The target is a Protease inhibitor I42 family protein from Ferruginibacter.

Target sequence: MPSVTLSVNEKKELRFPGLGTAGYRWKCNLDDETKVKVERQLDDKPMKQNTVGASNDEIFTLTALKKGTVHATFIQYRNWEPESSAIKKMGYTIEIF

Starting design: QNPLVTEEDVKAFIKALKYALKKNGKKLIRKAKKEKPILYRILKKYGNSDKKLYSPEAKKEIYKLSAKELESIHDFIDEVLNQ

In silico complex, binder last:
Amino acid sequence: MPSVTLSVNEKKELRFPGLGTAGYRWKCNLDDETKVKVERQLDDKPMKQNTVGASNDEIFTLTALKKGTVHATFIQYRNWEPESSAIKKMGYTIEIF
Amino acid sequence: QNPLVTEEDVKAFIKALKYALKKNGKKLIRKAKKEKPILYRILKKYGNSDKKLYSPEAKKEIYKLSAKELESIHDFIDEVLNQ
């Protein structure tokens, strides 16, 4: 099980392969939003390769706000479809000291 | 000559537009006029009925978008709907 260890005020970037050209986006669900701040952005690198359907990575920056344990669930889905139809799901345990 | 945008990408884009127009079409069109002229043009021409939105003419115009433009417009639509 992947885990992230942070001190208070520390930042960590998590990078997810994207499928944004097809309308998929990653969403982060936290069980405690008072302990971690989450910011999303698309990677601004130019697309390379002659790959059909190529999409930019999605970058999530986690900022530790308070000591404790937070569970983050990342899902990759299309917002016009239910979250249960997500094609990928990743969980993280965030330990803040 | 445009290997980065697939038929499935075009179908997904049309579904995204239909959903967004139903959810808050007024806001979407207003914001697109200011911030995404390419999207605004598509919405103005094809966004007033399912018949137009799913037409071969609309698909042809969507195929002209780059993969980066398509991705950027999807991101824009989601942010508009979640503000």
């Amino acid at each position: 099980m992947p885990s992230v260890t942070l001190s208070v005020n520390e930042k960590k970037e998590l990078r997810f392969p994207g499928l944004g050209t097809a309308g998929y986006r990653w969403k982060c669900n936290l069980d405690d939003e008072t302990k971690v701040k989450v910011e999303r952005q698309l990677d601004d690198k130019p697309m390379k390769q002659n790959t059909v359907g190529a999409s930019n990575d999605e970058i999530f920056t986690l900022t530790a706000l308070k000591k404790g344990t937070v569970h983050a669930t990342f899902i990759q889905y299309r917002n016009w479809e239910p979250e249960s139809s997500a094609i990928k799901k990743m969980g993280y345990t965030i330990e803040i000291f | 000559q445009n290997p980065l945008v697939t038929e499935e990408d075009v179908k997904a884009f049309i579904k995204a537009l239909k959903y967004a127009l139903k959810k808050n079409g007024k806001k979407l069109i207003r914001k697109a006029k200011k911030e995404k002229p390419i999207l605004y043009r598509i919405l103005k021409k094809y966004g007033n009925s399912d018949k137009k939105l799913y037409s071969p003419e609309a698909k042809k115009e969507i195929y002209k978008l780059s993969a980066k433009e398509l991705e950027s417009i999807h991101d824009f639509i989601d942010e508009v709907l979640n503000q």

Every structure and every binding outcome below was computed, not measured at the bench, so whether any of these designs really binds is unknown.

## Trial 1: Leu70 to Ser

The likely effect of replacing the binder's Leu70 with Ser was much weaker predicted binding. Leu70 sat in the binder's sixth helix, where its greasy side chain rested against the target's Thr21. In the variant, Ser70 kept only a faint contact with that same threonine. A plausible reason is size and polarity: serine is smaller than leucine and offers far less nonpolar surface to bury. The starting design remained the working design, with Leu70 in place.

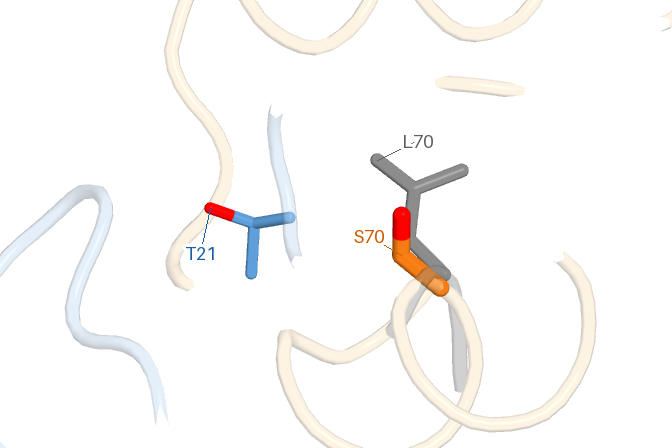
Leu70 to Ser beside target Thr21, with the old side chain in gray, the new one in orange and the target in blue. In every panel, a dashed line is a polar contact in that particular model; the discussion ignores those that don't recur across predictions.

## Trial 2: Ala12 to Gly

Predicted engagement of the target by the Ala12 to Gly variant waned sharply. Ala12 lay in the binder's first helix, and its small methyl group touched the target's Trp80. With glycine there, the modelling settled on no dependable placement for the residue, so its new contacts cannot be described. The replacement did remove the only side-chain carbon at this position, and losing that bit of nonpolar surface against a tryptophan may have contributed. The working design kept Ala12.

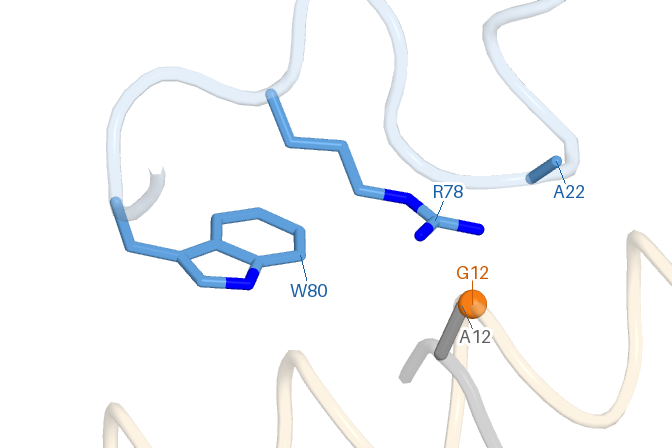
Ala12 to Gly, shown with target residues Ala22, Arg78 and Trp80.

## Trial 3: His74 to Met

Swapped into the working design, the His74 to Met replacement was predicted to impair binding, by a clear but not extreme margin. His74, in the sixth helix, lay against both Gly23 and Trp80 of the target. Met74 still touched Trp80 but lost Gly23. Elsewhere the model gained charge pairing: the binder's Lys68 formed a salt bridge with the target's Asp44, and the binder's Glu79 formed one with the target's Arg25. Those gains evidently did not make up the difference. One inference is that a flexible, nonaromatic chain suited this spot less well than the histidine ring. His74 stayed.

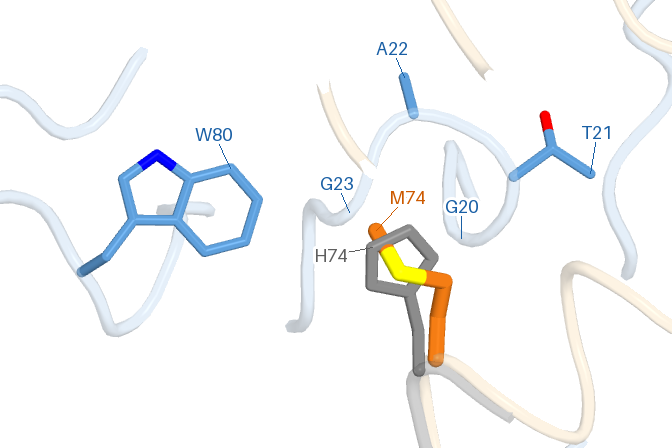
His74 to Met, shown with target residues Gly20, Thr21, Ala22, Gly23 and Trp80.

## Trial 4: Asp9 to Arg

The computed verdict on Asp9 to Arg was improved binding. Asp9, in the first helix, had done little more than rest against the target's Thr21. Arg9 hydrogen-bonded to Thr21, lay against Thr21 and Ala22, and used its side chain to hydrogen-bond to the backbone of Gly53. The binder's Glu79 also gained salt bridges with the target's Arg25 and Arg40. Arginine's greater length probably allowed the wider reach, although the contacts cannot say how much of the gain came from position 9 itself and how much from Glu79. This variant became the working design, so Arg9 was carried forward.

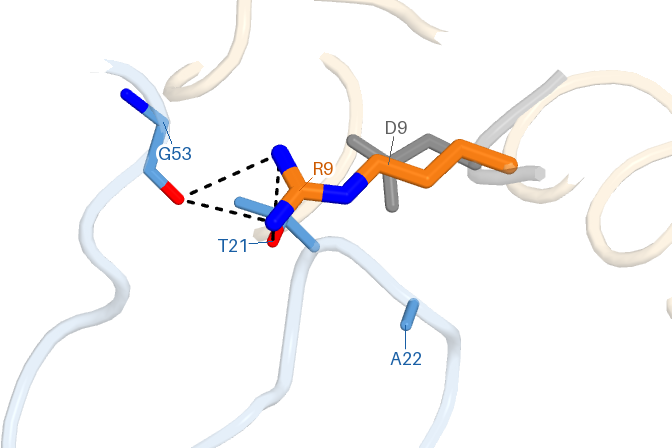
Asp9 to Arg, shown with target residues Thr21, Ala22 and Gly53.

## Trial 5: Ala16 to Asp

With Ala16 to Asp, this binder was predicted to grip the target far worse. Ala16 sat in the first helix, its methyl group against the target's Trp80. The model gave Asp16 no trustworthy position, so no replacement contact can be claimed. An acidic side chain is both larger than alanine and much more polar, which may make it a poor neighbor for a tryptophan's broad, mostly nonpolar face. The working design kept Ala16.

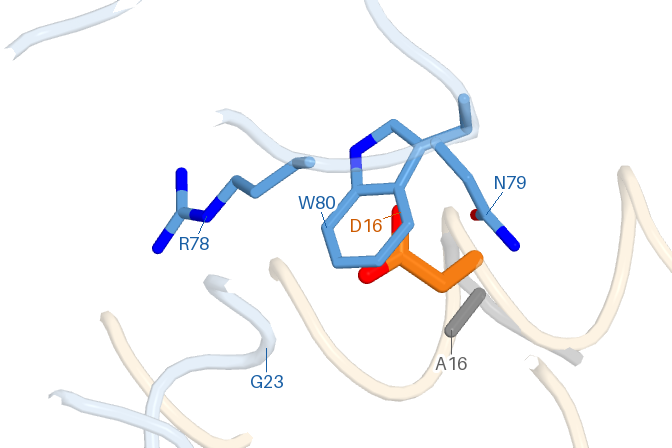
Ala16 to Asp, with the variant laid onto the earlier design's pose, near target residues Gly23, Arg78, Asn79 and Trp80.

## Trial 6: Glu71 to Gln

Binder with Glu71 to Gln: a comparable predicted hit to the working design. Glu71, in the sixth helix, touched the target's Gly20, Thr21, Leu42, Ser55 and Asn56, and its side chain hydrogen-bonded to both the side chain and the backbone of Asn56. Gln71 reproduced all of this. The two side chains are nearly the same size and both are polar, so the likely reading is that the negative charge itself mattered little here. With no predicted gain, the replacement was not carried forward and Glu71 remained.

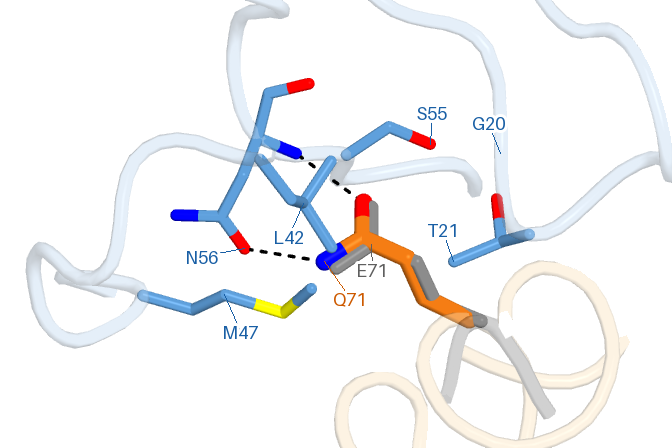
Glu71 to Gln, shown with target residues Gly20, Thr21, Leu42, Met47, Ser55 and Asn56.

## Trial 7: Asp78 to Glu

The likely effect of Asp78 to Glu was much weaker predicted binding. Asp78, in the sixth helix, lay against the target's Arg25, formed a salt bridge with it, and hydrogen-bonded to Asn79. Glu78 still touched Arg25 and kept the hydrogen bond to Asn79, but the salt bridge was gone. Since aspartate and glutamate carry the same charge, the difference probably lies in length, with the longer side chain fitting this spot less well. The working design kept Asp78.

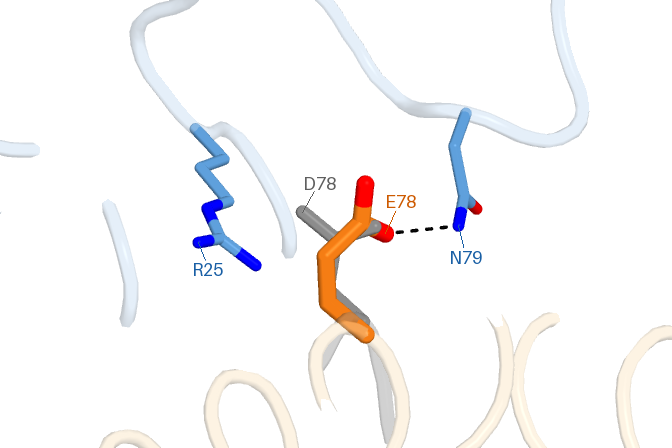
Asp78 to Glu, shown with target residues Arg25 and Asn79.

## Trial 8: Glu8 to Arg, Lys15 to Arg and Glu79 to Phe

Predicted engagement of the target by the variant with Glu8 to Arg, Lys15 to Arg and Glu79 to Phe waned severely. In the first helix, Glu8 had formed a salt bridge with the target's Arg78, while Arg8 held no steady contact. Lys15 had lain along the target's Trp80, and Arg15 did the same. In the sixth helix, Glu79 had paired with the target's Arg25 and Arg40, while Phe79 found no steady partner. The binder's Ala12 also lost its contact with Trp80. Loss of the negative charge at position 79, facing two arginines, is a plausible contributor, but the three replacements came together and no single one can be blamed. None was carried forward.

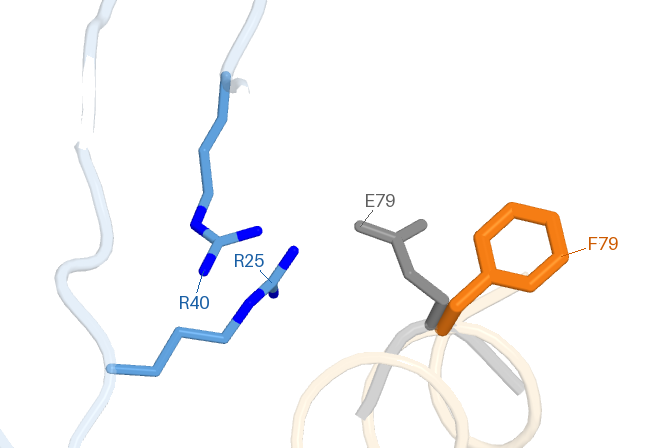
Glu79 to Phe, shown with target residues Arg25 and Arg40.

## Trial 9: Ala16 to Ile

Swapped into the working design, the Ala16 to Ile replacement was predicted to impair binding badly. This was the same first-helix position beside the target's Trp80, now given a nonpolar side chain instead of an acidic one. Again the model offered no reliable placement for the new residue. Isoleucine is greasy enough to suit a tryptophan, so its bulk is the likelier problem, though the uncertain pose leaves that as a guess. Ala16 stayed.

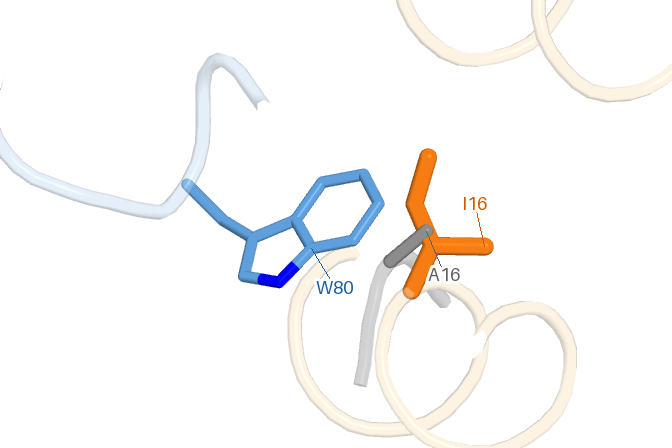
Ala16 to Ile, shown with target Trp80.

## Trial 10: Asn24 to Lys, Glu71 to Asp and Glu79 to Asn

The computed verdict on Asn24 to Lys, Glu71 to Asp and Glu79 to Asn was greatly reduced binding. Asn24 lay in a loop without steady target contact, and Lys24 was no different. Asp71 gave up Glu71's hydrogen bonds to the target's Asn56, forming salt bridges with Arg25 and Arg40 instead and touching Leu42. Asn79 lost the pairing that Glu79 had made with those two arginines. The whole binder also adopted a different pose, so the contacts do not compare like with like. Aspartate's shorter reach may have played a part, but the combination hides each replacement's share. The working design was unchanged.

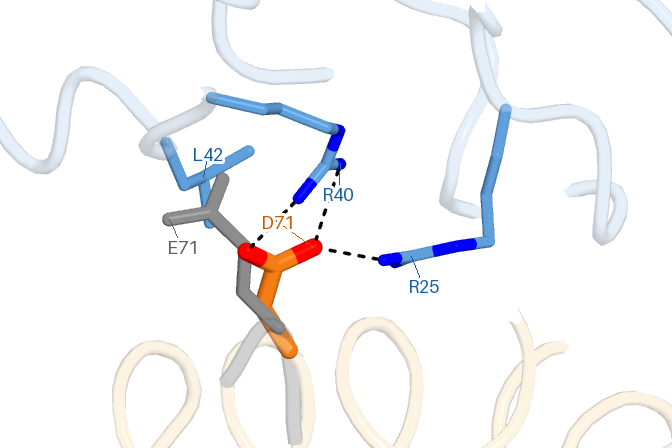
Glu71 to Asp, with the old binder laid onto the new pose, near target residues Arg25, Arg40 and Leu42.

## Trial 11: Leu4 to Ser

With Leu4 to Ser, this binder was predicted to grip the target about the same. Leu4, near the start of the first helix, had no steady contact with the target in the working design. Ser4 made only light contact with the target's Thr51, Val52 and Gly53, while the binder's Glu71 picked up a contact with Met47. The probable reason for so small an effect is that leucine had little there to lose. Leu4 was retained.

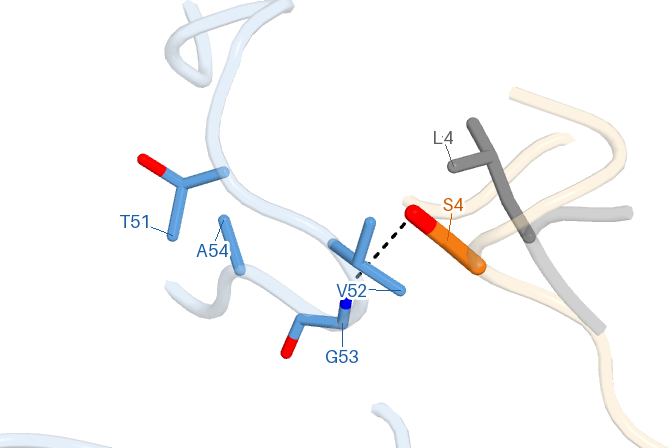
Leu4 to Ser, shown with target residues Thr51, Val52, Gly53 and Ala54.

## Trial 12: His74 to Arg

Binder with His74 to Arg: a far weaker predicted hit than the working design. His74 had rested against the target's Gly23 and Trp80. Arg74 hydrogen-bonded through its side chain to the backbone of Gly23 and also to Asn79, but it lost Trp80 and lay against Arg25, another positive charge. The pose shifted, and the binder's Glu71 lost its contacts with the target's Leu42 and Ser55. Repulsion between the two arginines is a reasonable explanation, and two new hydrogen bonds did not offset the damage. His74 stayed.

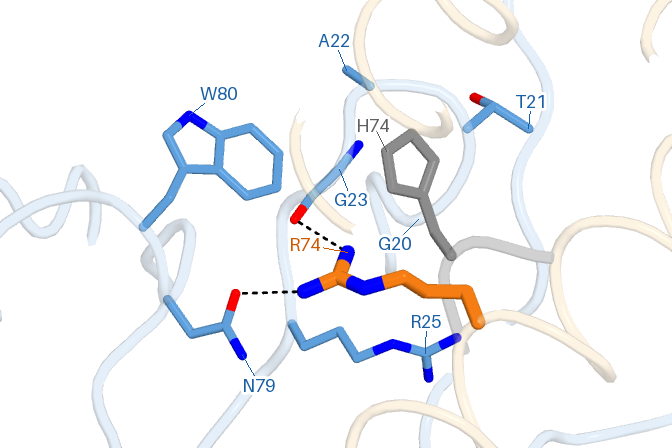
His74 to Arg, shown with target residues Gly20, Thr21, Ala22, Gly23, Arg25, Asn79 and Trp80.

## Trial 13: Glu8 to Arg, Asp78 to Asn and Leu81 to Glu

The likely effect of Glu8 to Arg, Asp78 to Asn and Leu81 to Glu was stronger predicted binding. Arg8 made no steady contact, so Glu8's salt bridge with the target's Arg78 was lost. Asn78 gave up the salt bridge with Arg25 but still touched that residue and kept the hydrogen bond to Asn79. Near the end of the sixth helix, Leu81 had only grazed Asn79, whereas Glu81 hydrogen-bonded to it. A polar side chain may simply suit Asn79 better than leucine did. Still, two salt bridges were lost along the way, and the contacts do not show which replacement produced the gain. All three were carried into the new working design.

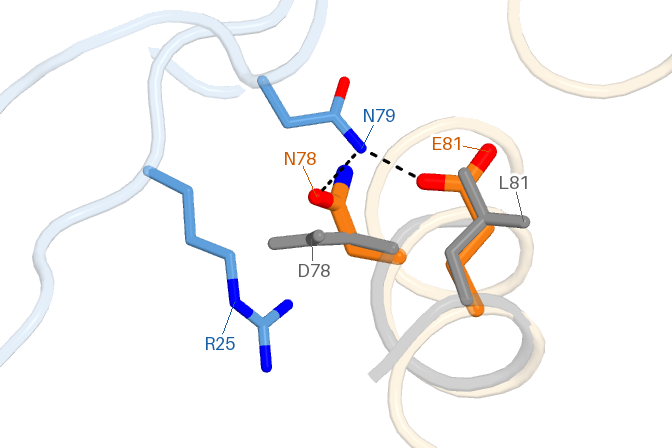
Asp78 to Asn and Leu81 to Glu, shown with target residues Arg25 and Asn79.

## Trial 14: Lys68 to Gln

Predicted engagement of the target by the Lys68 to Gln variant intensified. Lys68, in the sixth helix, had made only slight contact with the target's Asp44 and Asn56. Gln68 lay against Met47 and hydrogen-bonded through its side chain to that residue's backbone. The binder's Glu71 also reached Met47, although this left it close to Asp44, which carries the same negative charge. The likely benefit was a neutral, polar side chain exchanging loose contact for a defined hydrogen bond. Gln68 joined the working design.

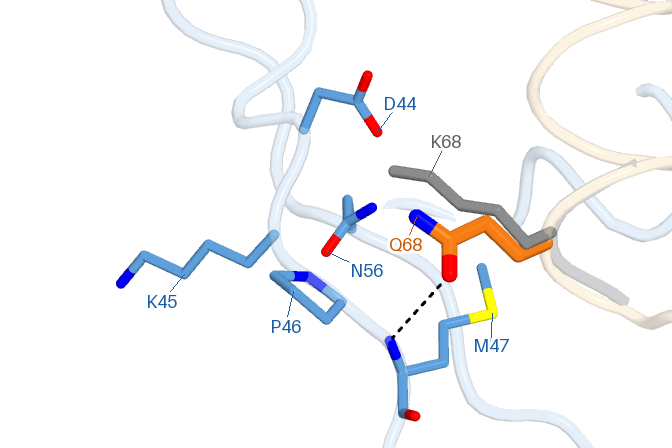
Lys68 to Gln, shown with target residues Asp44, Lys45, Pro46, Met47 and Asn56.

## Trial 15: Ala16 to Asp

Swapped into the updated working design, the Ala16 to Asp replacement was predicted to impair binding, this time by a plain margin. Here Asp16 did have a modelled position, and it touched the target's Trp80 just as Ala16 had. The binder's Asn78 exchanged its hydrogen bond to Asn79 for one to Arg25, and Glu71 moved away from Asp44. With the main contact kept, the cost probably came from setting a charged group against tryptophan where a small nonpolar one had been. Ala16 was kept.

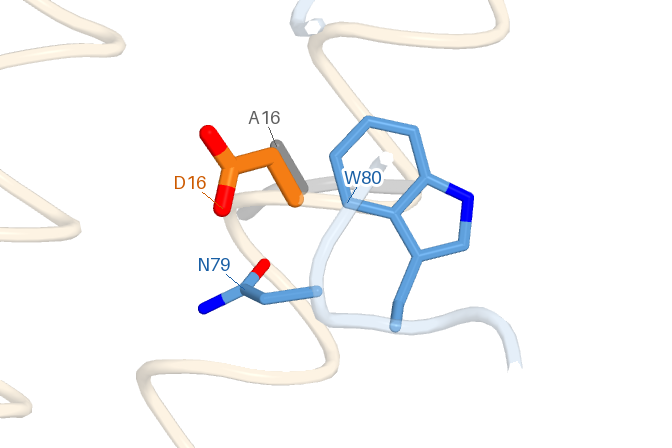
Ala16 to Asp in the updated design, shown with target residues Asn79 and Trp80.

## Trial 16: Asp75 to Trp

The computed verdict on Asp75 to Trp was unchanged binding. Asp75, in the sixth helix, had formed salt bridges with the target's Arg25 and Arg40 and touched Leu42. Trp75 gave up both charge pairs and instead spread over Arg40, Gln41, Leu42 and Glu58. Nearby, the binder's Asn78 lost its contact with Arg25, and Glu79 lost its salt bridge there. Tryptophan's large aromatic surface may have repaid what the missing charge cost. Asp75 remained in the working design.

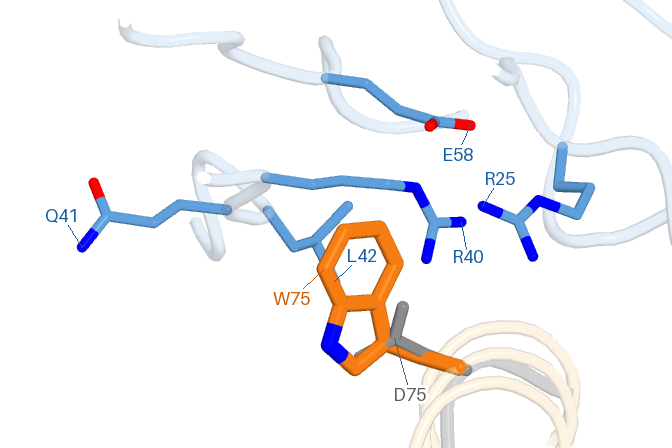
Asp75 to Trp, shown with target residues Arg25, Arg40, Gln41, Leu42 and Glu58.

## Trial 17: Arg9 to Asp

With Arg9 to Asp, which restored the starting residue, this binder was predicted to grip the target about the same. Arg9 had hydrogen-bonded to the target's Thr21 and lain against it; Asp9 kept only the second contact. Other parts of the binder made new ones: the backbone of Leu4 bonded to the backbone of Gly53, the backbone of Ala67 bonded to Thr21, and Leu70 settled against Thr21. These may have balanced the lost hydrogen bond. Arginine's earlier predicted advantage therefore seemed to depend on the rest of the design. Arg9 was retained.

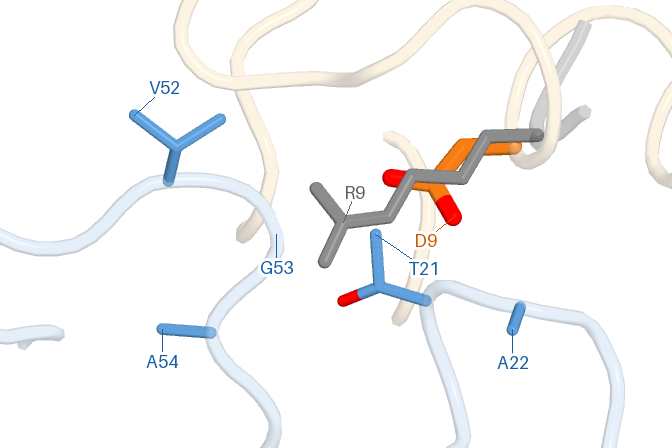
Arg9 to Asp, shown with target residues Thr21, Ala22, Val52, Gly53 and Ala54.

## Trial 18: Ala16 to Asp, Glu71 to Gln and Glu79 to Asn

Binder with Ala16 to Asp, Glu71 to Gln and Glu79 to Asn: a far weaker predicted hit than the working design. Before the change, Ala16 touched the target's Trp80, Glu71 hydrogen-bonded to Asn56, and Glu79 formed salt bridges with Arg25 and Arg40. None of the three new residues had a dependable modelled position, so their contacts are unknown. Removing Glu79's charge opposite two arginines may have hurt, but the trial cannot separate that from the other replacements. The working design stood.

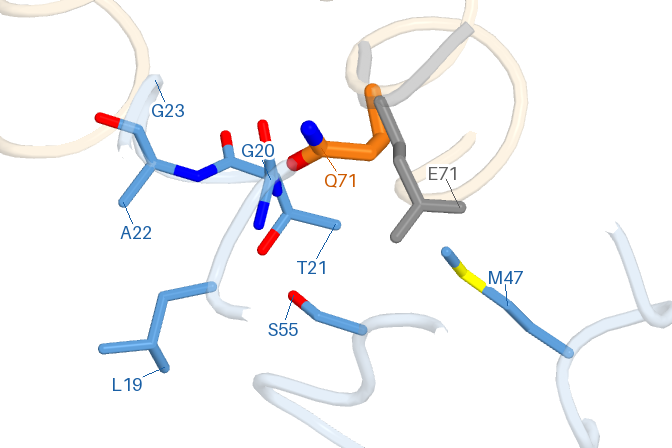
Glu71 to Gln, with the variant laid onto the earlier design's pose, near target residues Leu19, Gly20, Thr21, Ala22, Gly23, Met47 and Ser55.

## The final design

The best design overall was the one reached with Lys68 to Gln. It differed from the start by Glu8 to Arg, Asp9 to Arg, Lys68 to Gln, Asp78 to Asn and Leu81 to Glu, and its predicted binding was far stronger.

Final design: QNPLVTERRVKAFIKALKYALKKNGKKLIRKAKKEKPILYRILKKYGNSDKKLYSPEAKKEIYKLSAQELESIHDFINEVENQ

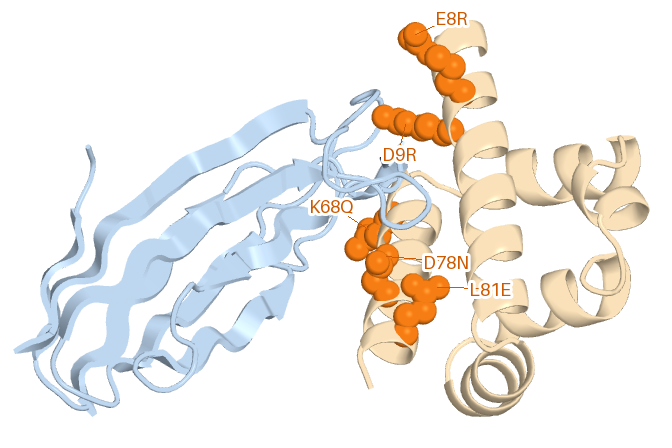
The whole final complex, with the target in pale blue, the binder in pale orange and the side chains that differ from the start as orange spheres.

## What this target wants from a binder

The predictions favor two binder helices working together. The first should present small nonpolar side chains to the target's Trp80. Alanine was the best residue tried at positions 12 and 16: glycine at 12 was much worse, and at 16 both aspartate and isoleucine were worse. Lys15 and Tyr19 also lie against Trp80, but neither was tested alone.

The sixth helix carries most of the polar contacts. Position 71 favors a side chain that can hydrogen-bond to Asn56, and glutamate and glutamine scored alike there when exchanged singly. Position 68 favors glutamine, which can bond to the backbone of Met47. Position 74 favors histidine over methionine, and especially over arginine, which brings a positive charge close to Arg25. At position 70, leucine was far better than serine in the starting design.

Around Arg25 and Arg40, acidic residues look useful but are not required everywhere. Aspartate and tryptophan were equivalent at position 75. Glu79 pairs with both arginines, and designs without it fared badly, though always alongside other replacements. At position 78, glutamate is best avoided; asparagine appeared in a better design, but only together with Arg8 and Glu81, so its own value is unsettled, as is theirs.

Position 9 is conditional: arginine beat aspartate early and merely matched it later. Position 4 tolerated serine. The broad advice the predictions support is to keep contacts with Trp80 small and nonpolar, to keep added positive charge away from Arg25, and to match polar side chains to Asn56 and the backbone of Met47.